# Mutating a nanobody against a Bacteroidota antibiotic biosynthesis monooxygenase

The starting design is a 116-residue nanobody, modelled against a largely helical patch on an antibiotic biosynthesis monooxygenase from Bacteroidota. All structures and binding outcomes here are computed, and none has been measured.

Target sequence: MSLPKNNFYAVIFSSTKNDTLEGYAEMDEITMNLAKEQPGYLGYESVNHENKGIFISYWESMDAIENWRKNATHQMAKSNAKNWYKRYLSQICLVESSHLFEKE

Starting nanobody: EVQLVESGGGLVQAGGSLRLSCAASGSLSGIAFMGWYRQAPGKQRVVVASISSRGATNYSNSVKGRFTISRDNAKNTVYLQMNSLKPEDTAVYYCWLLFKSGTEYWGQGTQVTVSS

Computed backbone of the complex, before any changes:
């Protein structure tokens, strides 16, 4: 994952899952793979702990995010989200600066 | 290769019912979801209902309680029973199929027109 230093977007999806997740794993895998193919996709980070998750996707532009929102498979995933989550929050953020450190 | 053939659209009075059918044929191993979308004139195509490979159903808020999605696995057919139809349900309805690989297929669309 290679991110710009600034002027790109992060979509932060914070969630608490239901006890029953019929169809979640399949749709999550399919949507993750489709997102990687979308114009303007830059990558993602995710962490999960118990039934809570934070998933951050990175995008070049608002246009890229909007085109992803219109994607039919992504629409289906979002329409099923009420079956999988007790709550969720989606936030679109402009990343104004970045600092990367990696240990060799 | 996969083909989807829709049927059952037409003109109906408000309050009426229609049943849409979508027959799937071809290489059908690995289906994750089947569903229906609709596109009203001048509007974006939006999801109406879905059914997973294990039978879990979901509905948009605008159709919940009025529409029922079901499937017949022996015939590889998905149905949309549409009751209590309203003029705002007027749209082209598309059958949709999503494989676990991420490949999707669309039907040709069938017109549903609900007159007041």

Numbering runs sequentially along each chain, without an antibody scheme. The nanobody's framework residues Tyr37, Gln44, Arg45, Val47 and Trp106 meet the target between Lys70 and Met76. Its CDR2 loop reaches target Glu22, Met76, Ser79 and Asn80. CDR1 rests against target Gly23 and Met27, while CDR3 contacts target Glu26, Met27, Ile30, Thr73 and Met76.

Each candidate is made from, and compared with, the best design so far, called the incumbent.

## K100W

Lys100, in CDR3, lies against target Glu26 and forms a salt bridge with it. K100W is a predicted loss for binding. The candidate has no reliable pose, so its contacts are unknown, but a bulky, uncharged ring may be a poor neighbour for the glutamate.

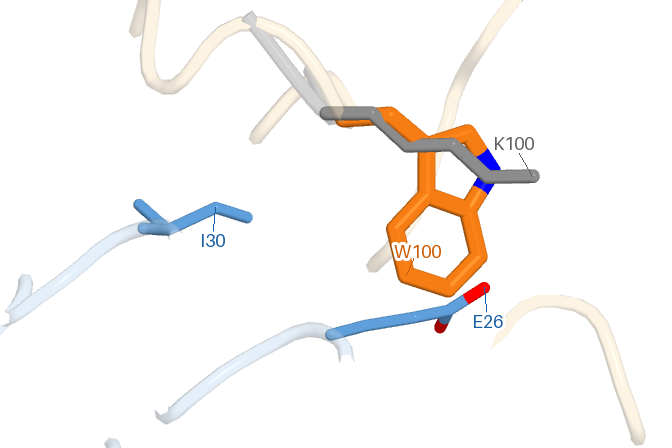
K100W overlaid on the earlier pose near target Glu26 and Ile30, with the old side chain gray, the new one orange and target residues blue. The close-ups each come from a single predicted structure, whose polar contacts are dashed; only those that persist from model to model count as bonds in the text.

## L98Y

Leu98, also in CDR3, nestles against target Met27, Ile30 and Thr73. In the L98Y variant, the modelled interaction is weakened. No dependable placement emerges; tyrosine may be too large or polar for this mostly greasy spot.

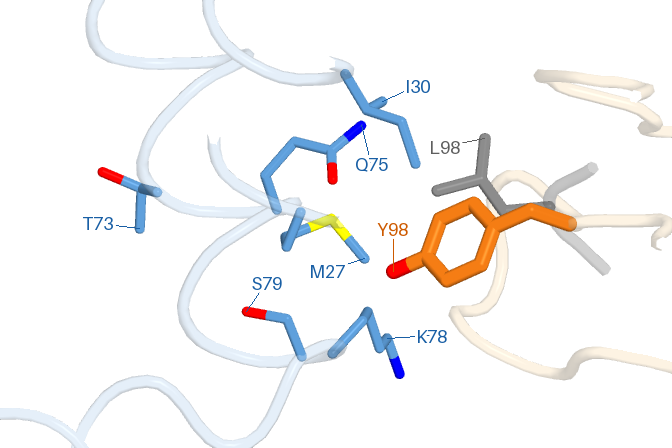
L98Y with target Met27, Ile30, Thr73, Gln75, Lys78 and Ser79.

## S53W

Ser53, in CDR2, only grazes target Glu26. Predicted binding with S53W is probably indistinguishable from the incumbent's. The tryptophan finds no lasting contact, so its extra surface apparently goes unused, and serine stays.

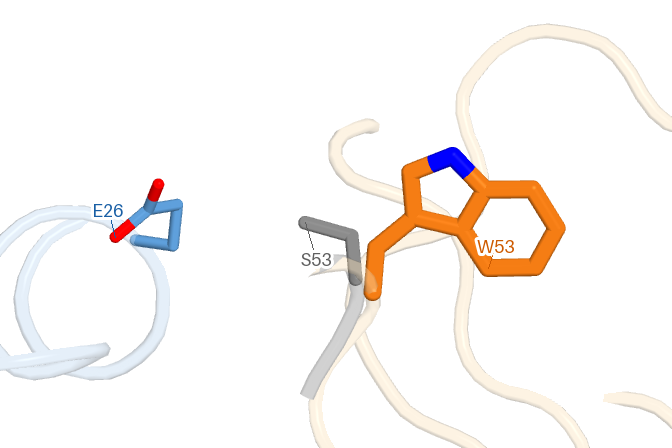
S53W beside target Glu26.

## M34V

Met34, in CDR1, has no consistent contact with the target. M34V is a predicted gain for binding and gives a new incumbent. Valine makes no steady contact either, but neighbouring Phe33 trades target Gly23 for Met76, while the binder's Asn58 loses a hydrogen bond to target Ser79. The benefit is presumably indirect, perhaps through how the loop sits.

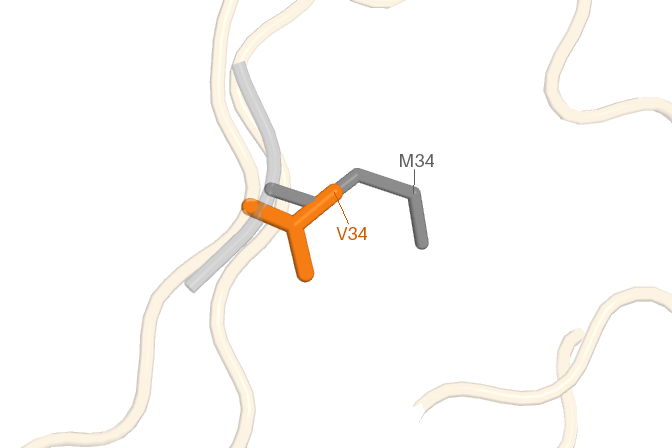
M34V, with no target residue near enough to draw.

## F33Y

Phe33, in CDR1, now presses against target Met27, Met76 and Asn80. In the F33Y variant, the modelled interaction is preserved. Tyrosine keeps the same partners, suggesting that the ring matters and the hydroxyl adds little. Elsewhere, the binder's Leu98 gains contact with target Thr73, while its Val47 loses packing with target Gln75 and its Ser52 a hydrogen bond to target Glu22. Phenylalanine is retained.

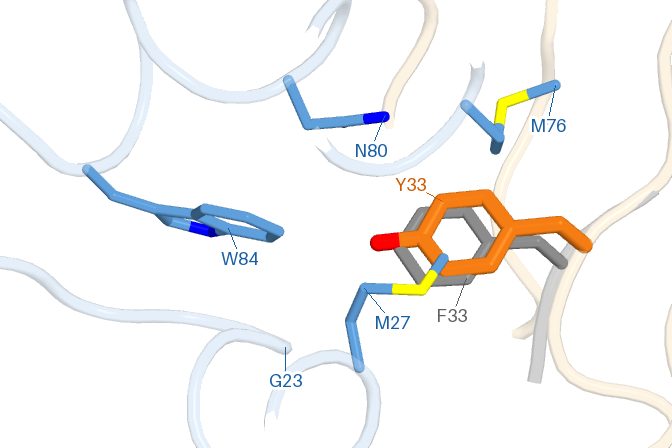
F33Y among target Gly23, Met27, Met76, Asn80 and Trp84.

## F33M + E104R

This candidate replaces the same ring with methionine, and places arginine at CDR3 Glu104, which brushes target Ala72 and Thr73. The pair is predicted to bind far more loosely than the incumbent. The complex cannot be placed with confidence. Losing the flat aromatic surface is a plausible cause, though the arginine may contribute.

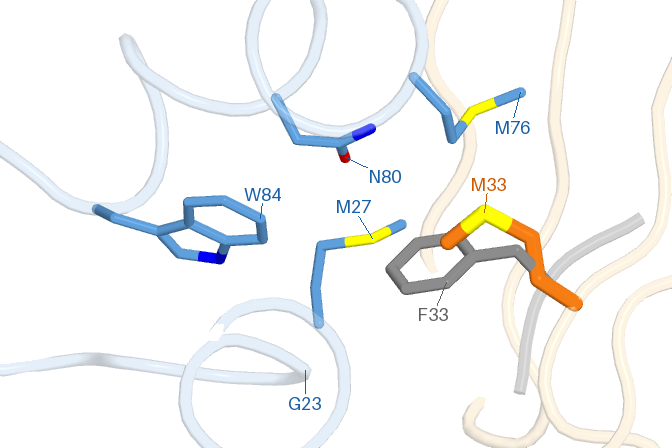
F33M overlaid on the earlier pose, with target Gly23, Met27, Met76, Asn80 and Trp84.

## S50E + F99H

Ser50, in CDR2, sits against target Met76, and Phe99, in CDR3, lightly touches target Ile30. S50E + F99H is a large predicted loss for binding. No trustworthy pose results. Burying a longer, charged side chain against methionine could be costly, but that effect cannot be separated from the histidine's.

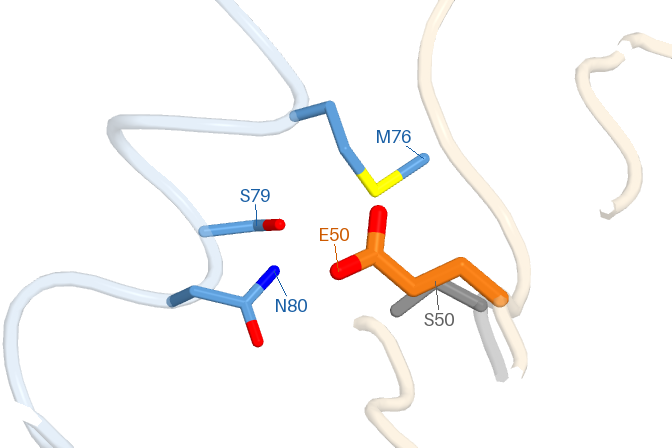
S50E overlaid on the earlier pose, with target Met76, Ser79 and Asn80.

## V34M + A56S

Val34, which has no steady target contact, reverts to methionine, while CDR2 Ala56, at the fringe of target Glu22, becomes serine. In this variant, the modelled interaction is weakened. Ser56 hydrogen-bonds to Glu22, but the binder's Phe33 loses target Met76. Since that contact arrived with valine, the reversion is the likelier cause.

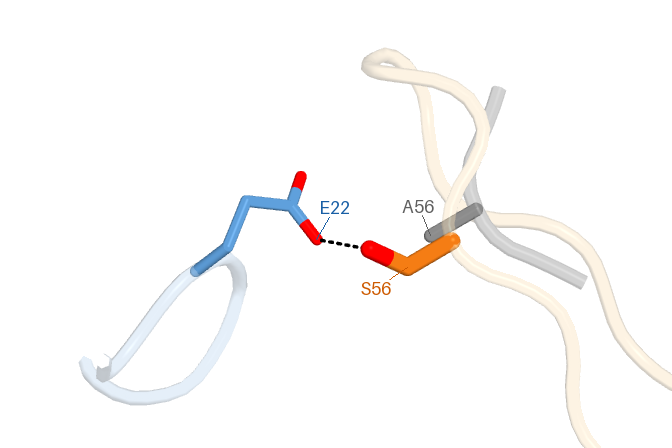
A56S beside target Glu22.

## F33S

Serine alone now replaces the Phe33 ring that contacts target Met27, Met76 and Asn80. The prediction for F33S is far looser binding than the incumbent's. The pose becomes uncertain. Together with the tolerated tyrosine, this suggests that the space between the target's methionines needs a broad aromatic side chain.

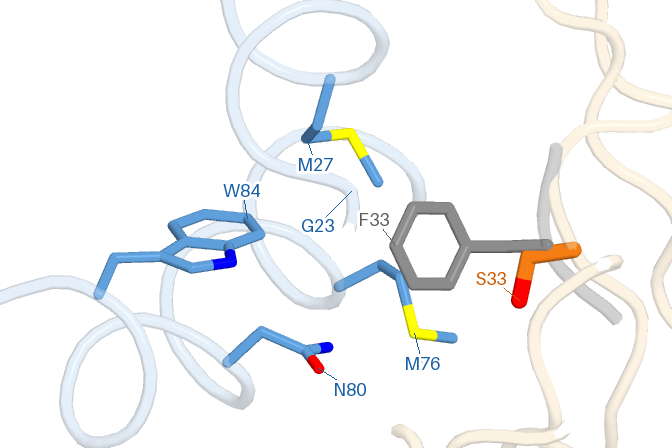
F33S overlaid on the earlier pose, with target Gly23, Met27, Met76, Asn80 and Trp84.

## K100I

Isoleucine replaces Lys100, the salt-bridge partner of target Glu26. K100I is a large predicted loss for binding. As with tryptophan, no convincing pose is found. Both results suggest that a flexible, charged side chain suits this acidic edge better than a hydrophobic one.

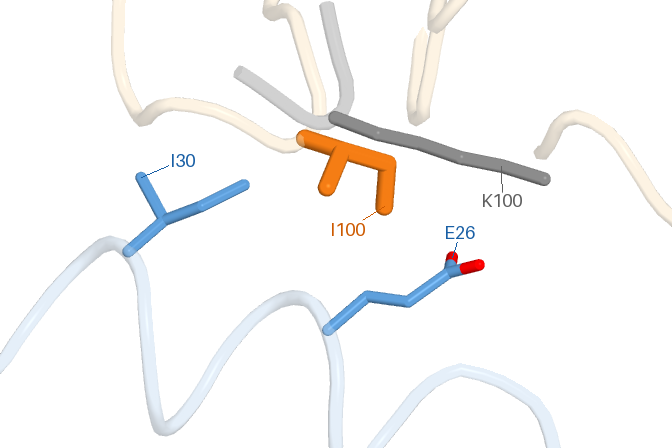
K100I overlaid on the earlier pose, with target Glu26 and Ile30.

## R54G + E104S

Arg54, in CDR2, leans on target Glu22, and Glu104 skims target Ala72 and Thr73. In the R54G + E104S variant, the modelled interaction is strengthened, and both mutations enter the incumbent. Gly54 only just reaches Glu22, and Ser104 has no stable contact. The contacts do not explain the gain, and neither mutation can be credited alone.

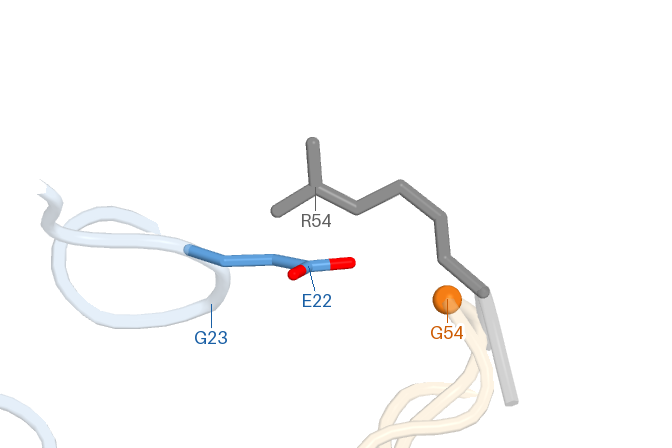
R54G near target Glu22 and Gly23.

## G54D

Gly54 makes only glancing contact with target Glu22. G54D probably binds more loosely than the incumbent, according to the prediction. Aspartate brings its negative charge close to that of Glu22, making repulsion the likely reason.

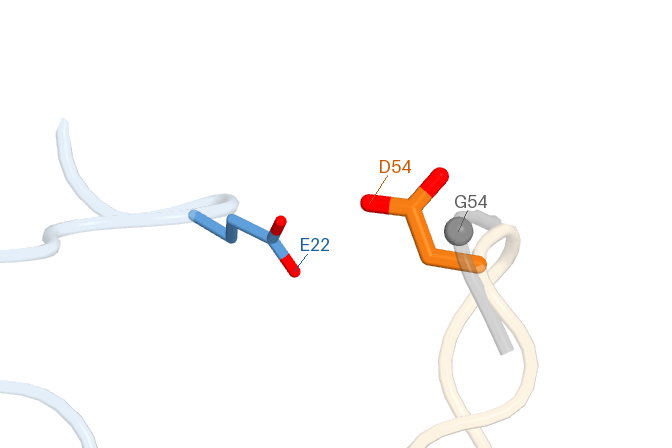
G54D beside target Glu22.

## S50T

In the incumbent, Ser50 touches target Met76 and hydrogen-bonds to target Asn80. S50T is a predicted loss for binding. Threonine keeps both interactions, but the binder's Tyr37 loses target Met76 as its Phe33 picks up target Gly23. Even one extra methyl group may disturb the fit around Met76.

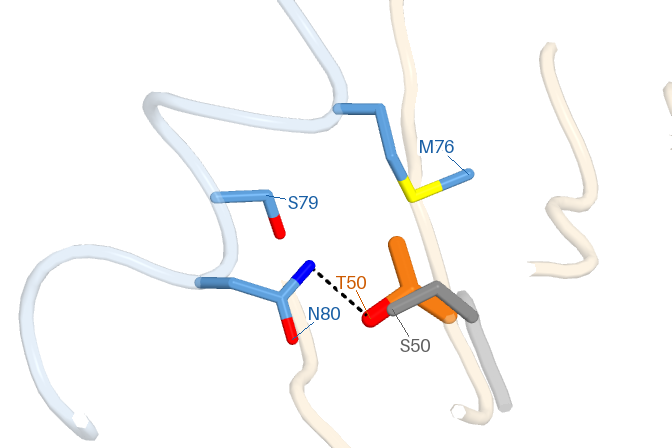
S50T with target Met76, Ser79 and Asn80.

## L98V

Leu98 currently contacts target Met27 and Ile30. In the L98V variant, the modelled interaction is weakened. The shorter valine keeps Ile30 but no longer reaches Met27. Given the tyrosine result, leucine seems about the right size.

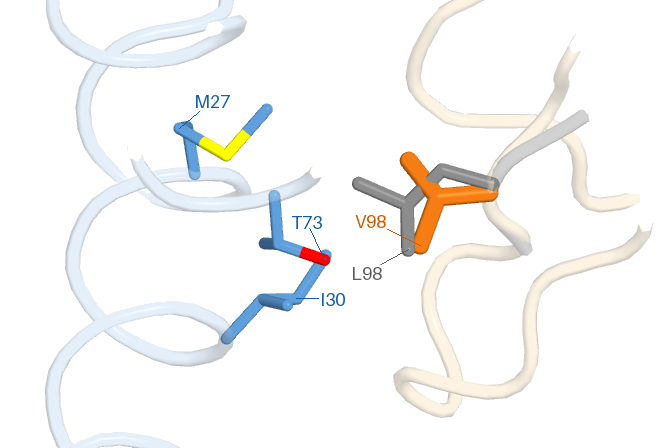
L98V with target Met27, Ile30 and Thr73.

## V34M + A56S

This pair returns in an incumbent carrying Gly54 and Ser104, where Val34 grazes target Met76 and Ala56 has no steady contact. Its predicted binding is probably indistinguishable from the incumbent's, and it is not adopted. Met34 also grazes Met76, and Ser56 again hydrogen-bonds to target Glu22. This time the binder's Phe33 loses no contact, which may explain the different outcome.

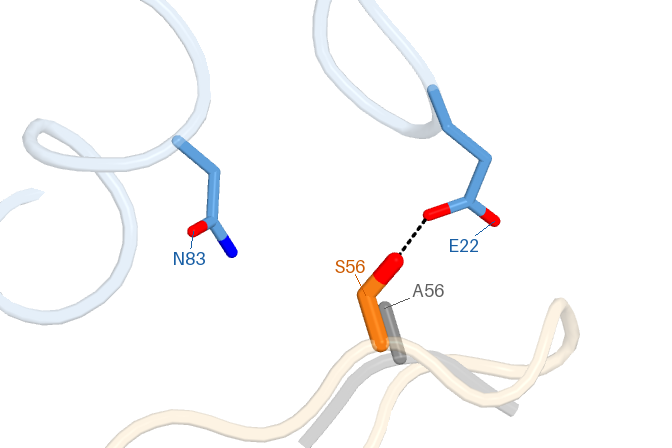
A56S with target Glu22 and Asn83.

## A32L

Ala32, in CDR1, makes no sustained contact with the target. A32L is a predicted gain for binding and is carried forward. Leucine reaches target Glu26 and Met27, probably burying surface that alanine left open, and the binder's Ser53 gains a hydrogen bond to target Glu22.

The gain comes despite losses: the binder's Asn58 and Leu98 give up packing with target Asn80 and Ile30, respectively, and its Lys100 loses the salt bridge to target Glu26. That bridge is apparently dispensable in this setting.

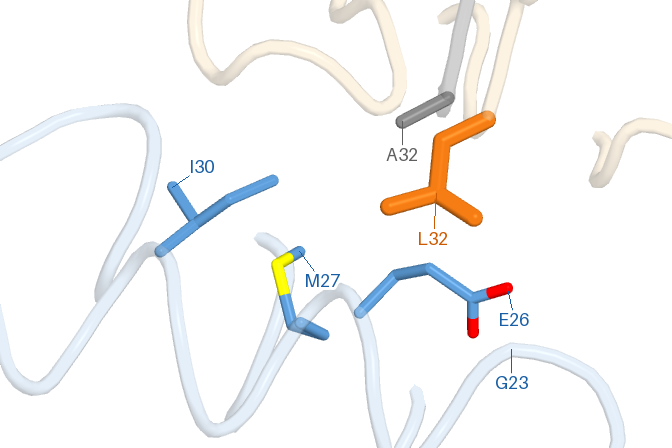
A32L with target Gly23, Glu26, Met27 and Ile30.

## L32K + G54R

Leu32 lies against target Glu26 and Met27, and the Gly54 backbone now hydrogen-bonds to target Glu22. In the L32K + G54R variant, the modelled interaction is greatly weakened.

Lys32 forms a salt bridge with Glu26, touches Met27 and hydrogen-bonds to the backbone of target Gly23, while Arg54 forms a salt bridge with Glu22. The binder's Leu98 also gains target Thr73. However, its Ser52 and Ser53 lose their hydrogen bonds to Glu22, and its Phe33 loses target Trp84. The new charge pairs may not repay the disruption of a close fit, though neither mutation can be blamed alone.

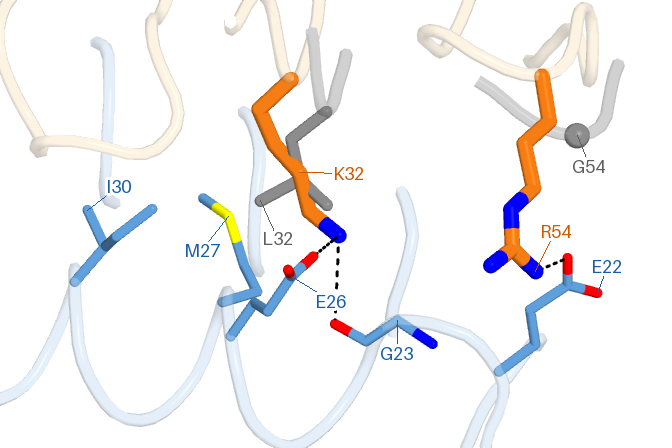
L32K + G54R with target Glu22, Gly23, Glu26, Met27 and Ile30.

## The resulting design

The best design carries A32L, M34V, R54G and E104S. It has a confidently modelled interface and is predicted to bind far better than the starting nanobody.

Final nanobody: EVQLVESGGGLVQAGGSLRLSCAASGSLSGILFVGWYRQAPGKQRVVVASISSGGATNYSNSVKGRFTISRDNAKNTVYLQMNSLKPEDTAVYYCWLLFKSGTSYWGQGTQVTVSS

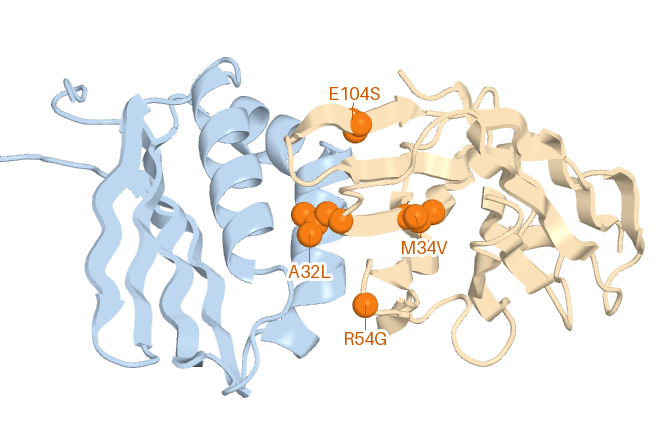
The final complex, with the target pale blue, the binder pale orange and the side chains that differ from the start as orange spheres.

## What this target wants from a binder

The predictions favor nonpolar cover for target Met27 and Met76. On the binder, this means an aromatic ring at position 33, leucines at 32 and 98, and a small serine at 50. Valine at 34 appears to help indirectly, depending on the surrounding sequence. The binder's Tyr37, Gln44, Arg45, Val47, Trp96 and Trp106 hold the target's Lys70 to Met76 stretch, and its Asn58 hydrogen-bonds to target Asn80, although none of these was varied.

Around target Glu22, the favored arrangement uses neutral hydrogen bonds from the binder's Ser52, Ser53 and Gly54 backbone. Glycine at 54 and serine at 104 are supported as a pair, and lysine remains preferred at 100 over the hydrophobic alternatives tried.

The predictions argue against removing the ring at 33, resizing the leucine at 98, enlarging the serine at 50 or placing an acid at 54. They also caution against adding positive charges at 32 and 54 together simply to match the target's glutamates.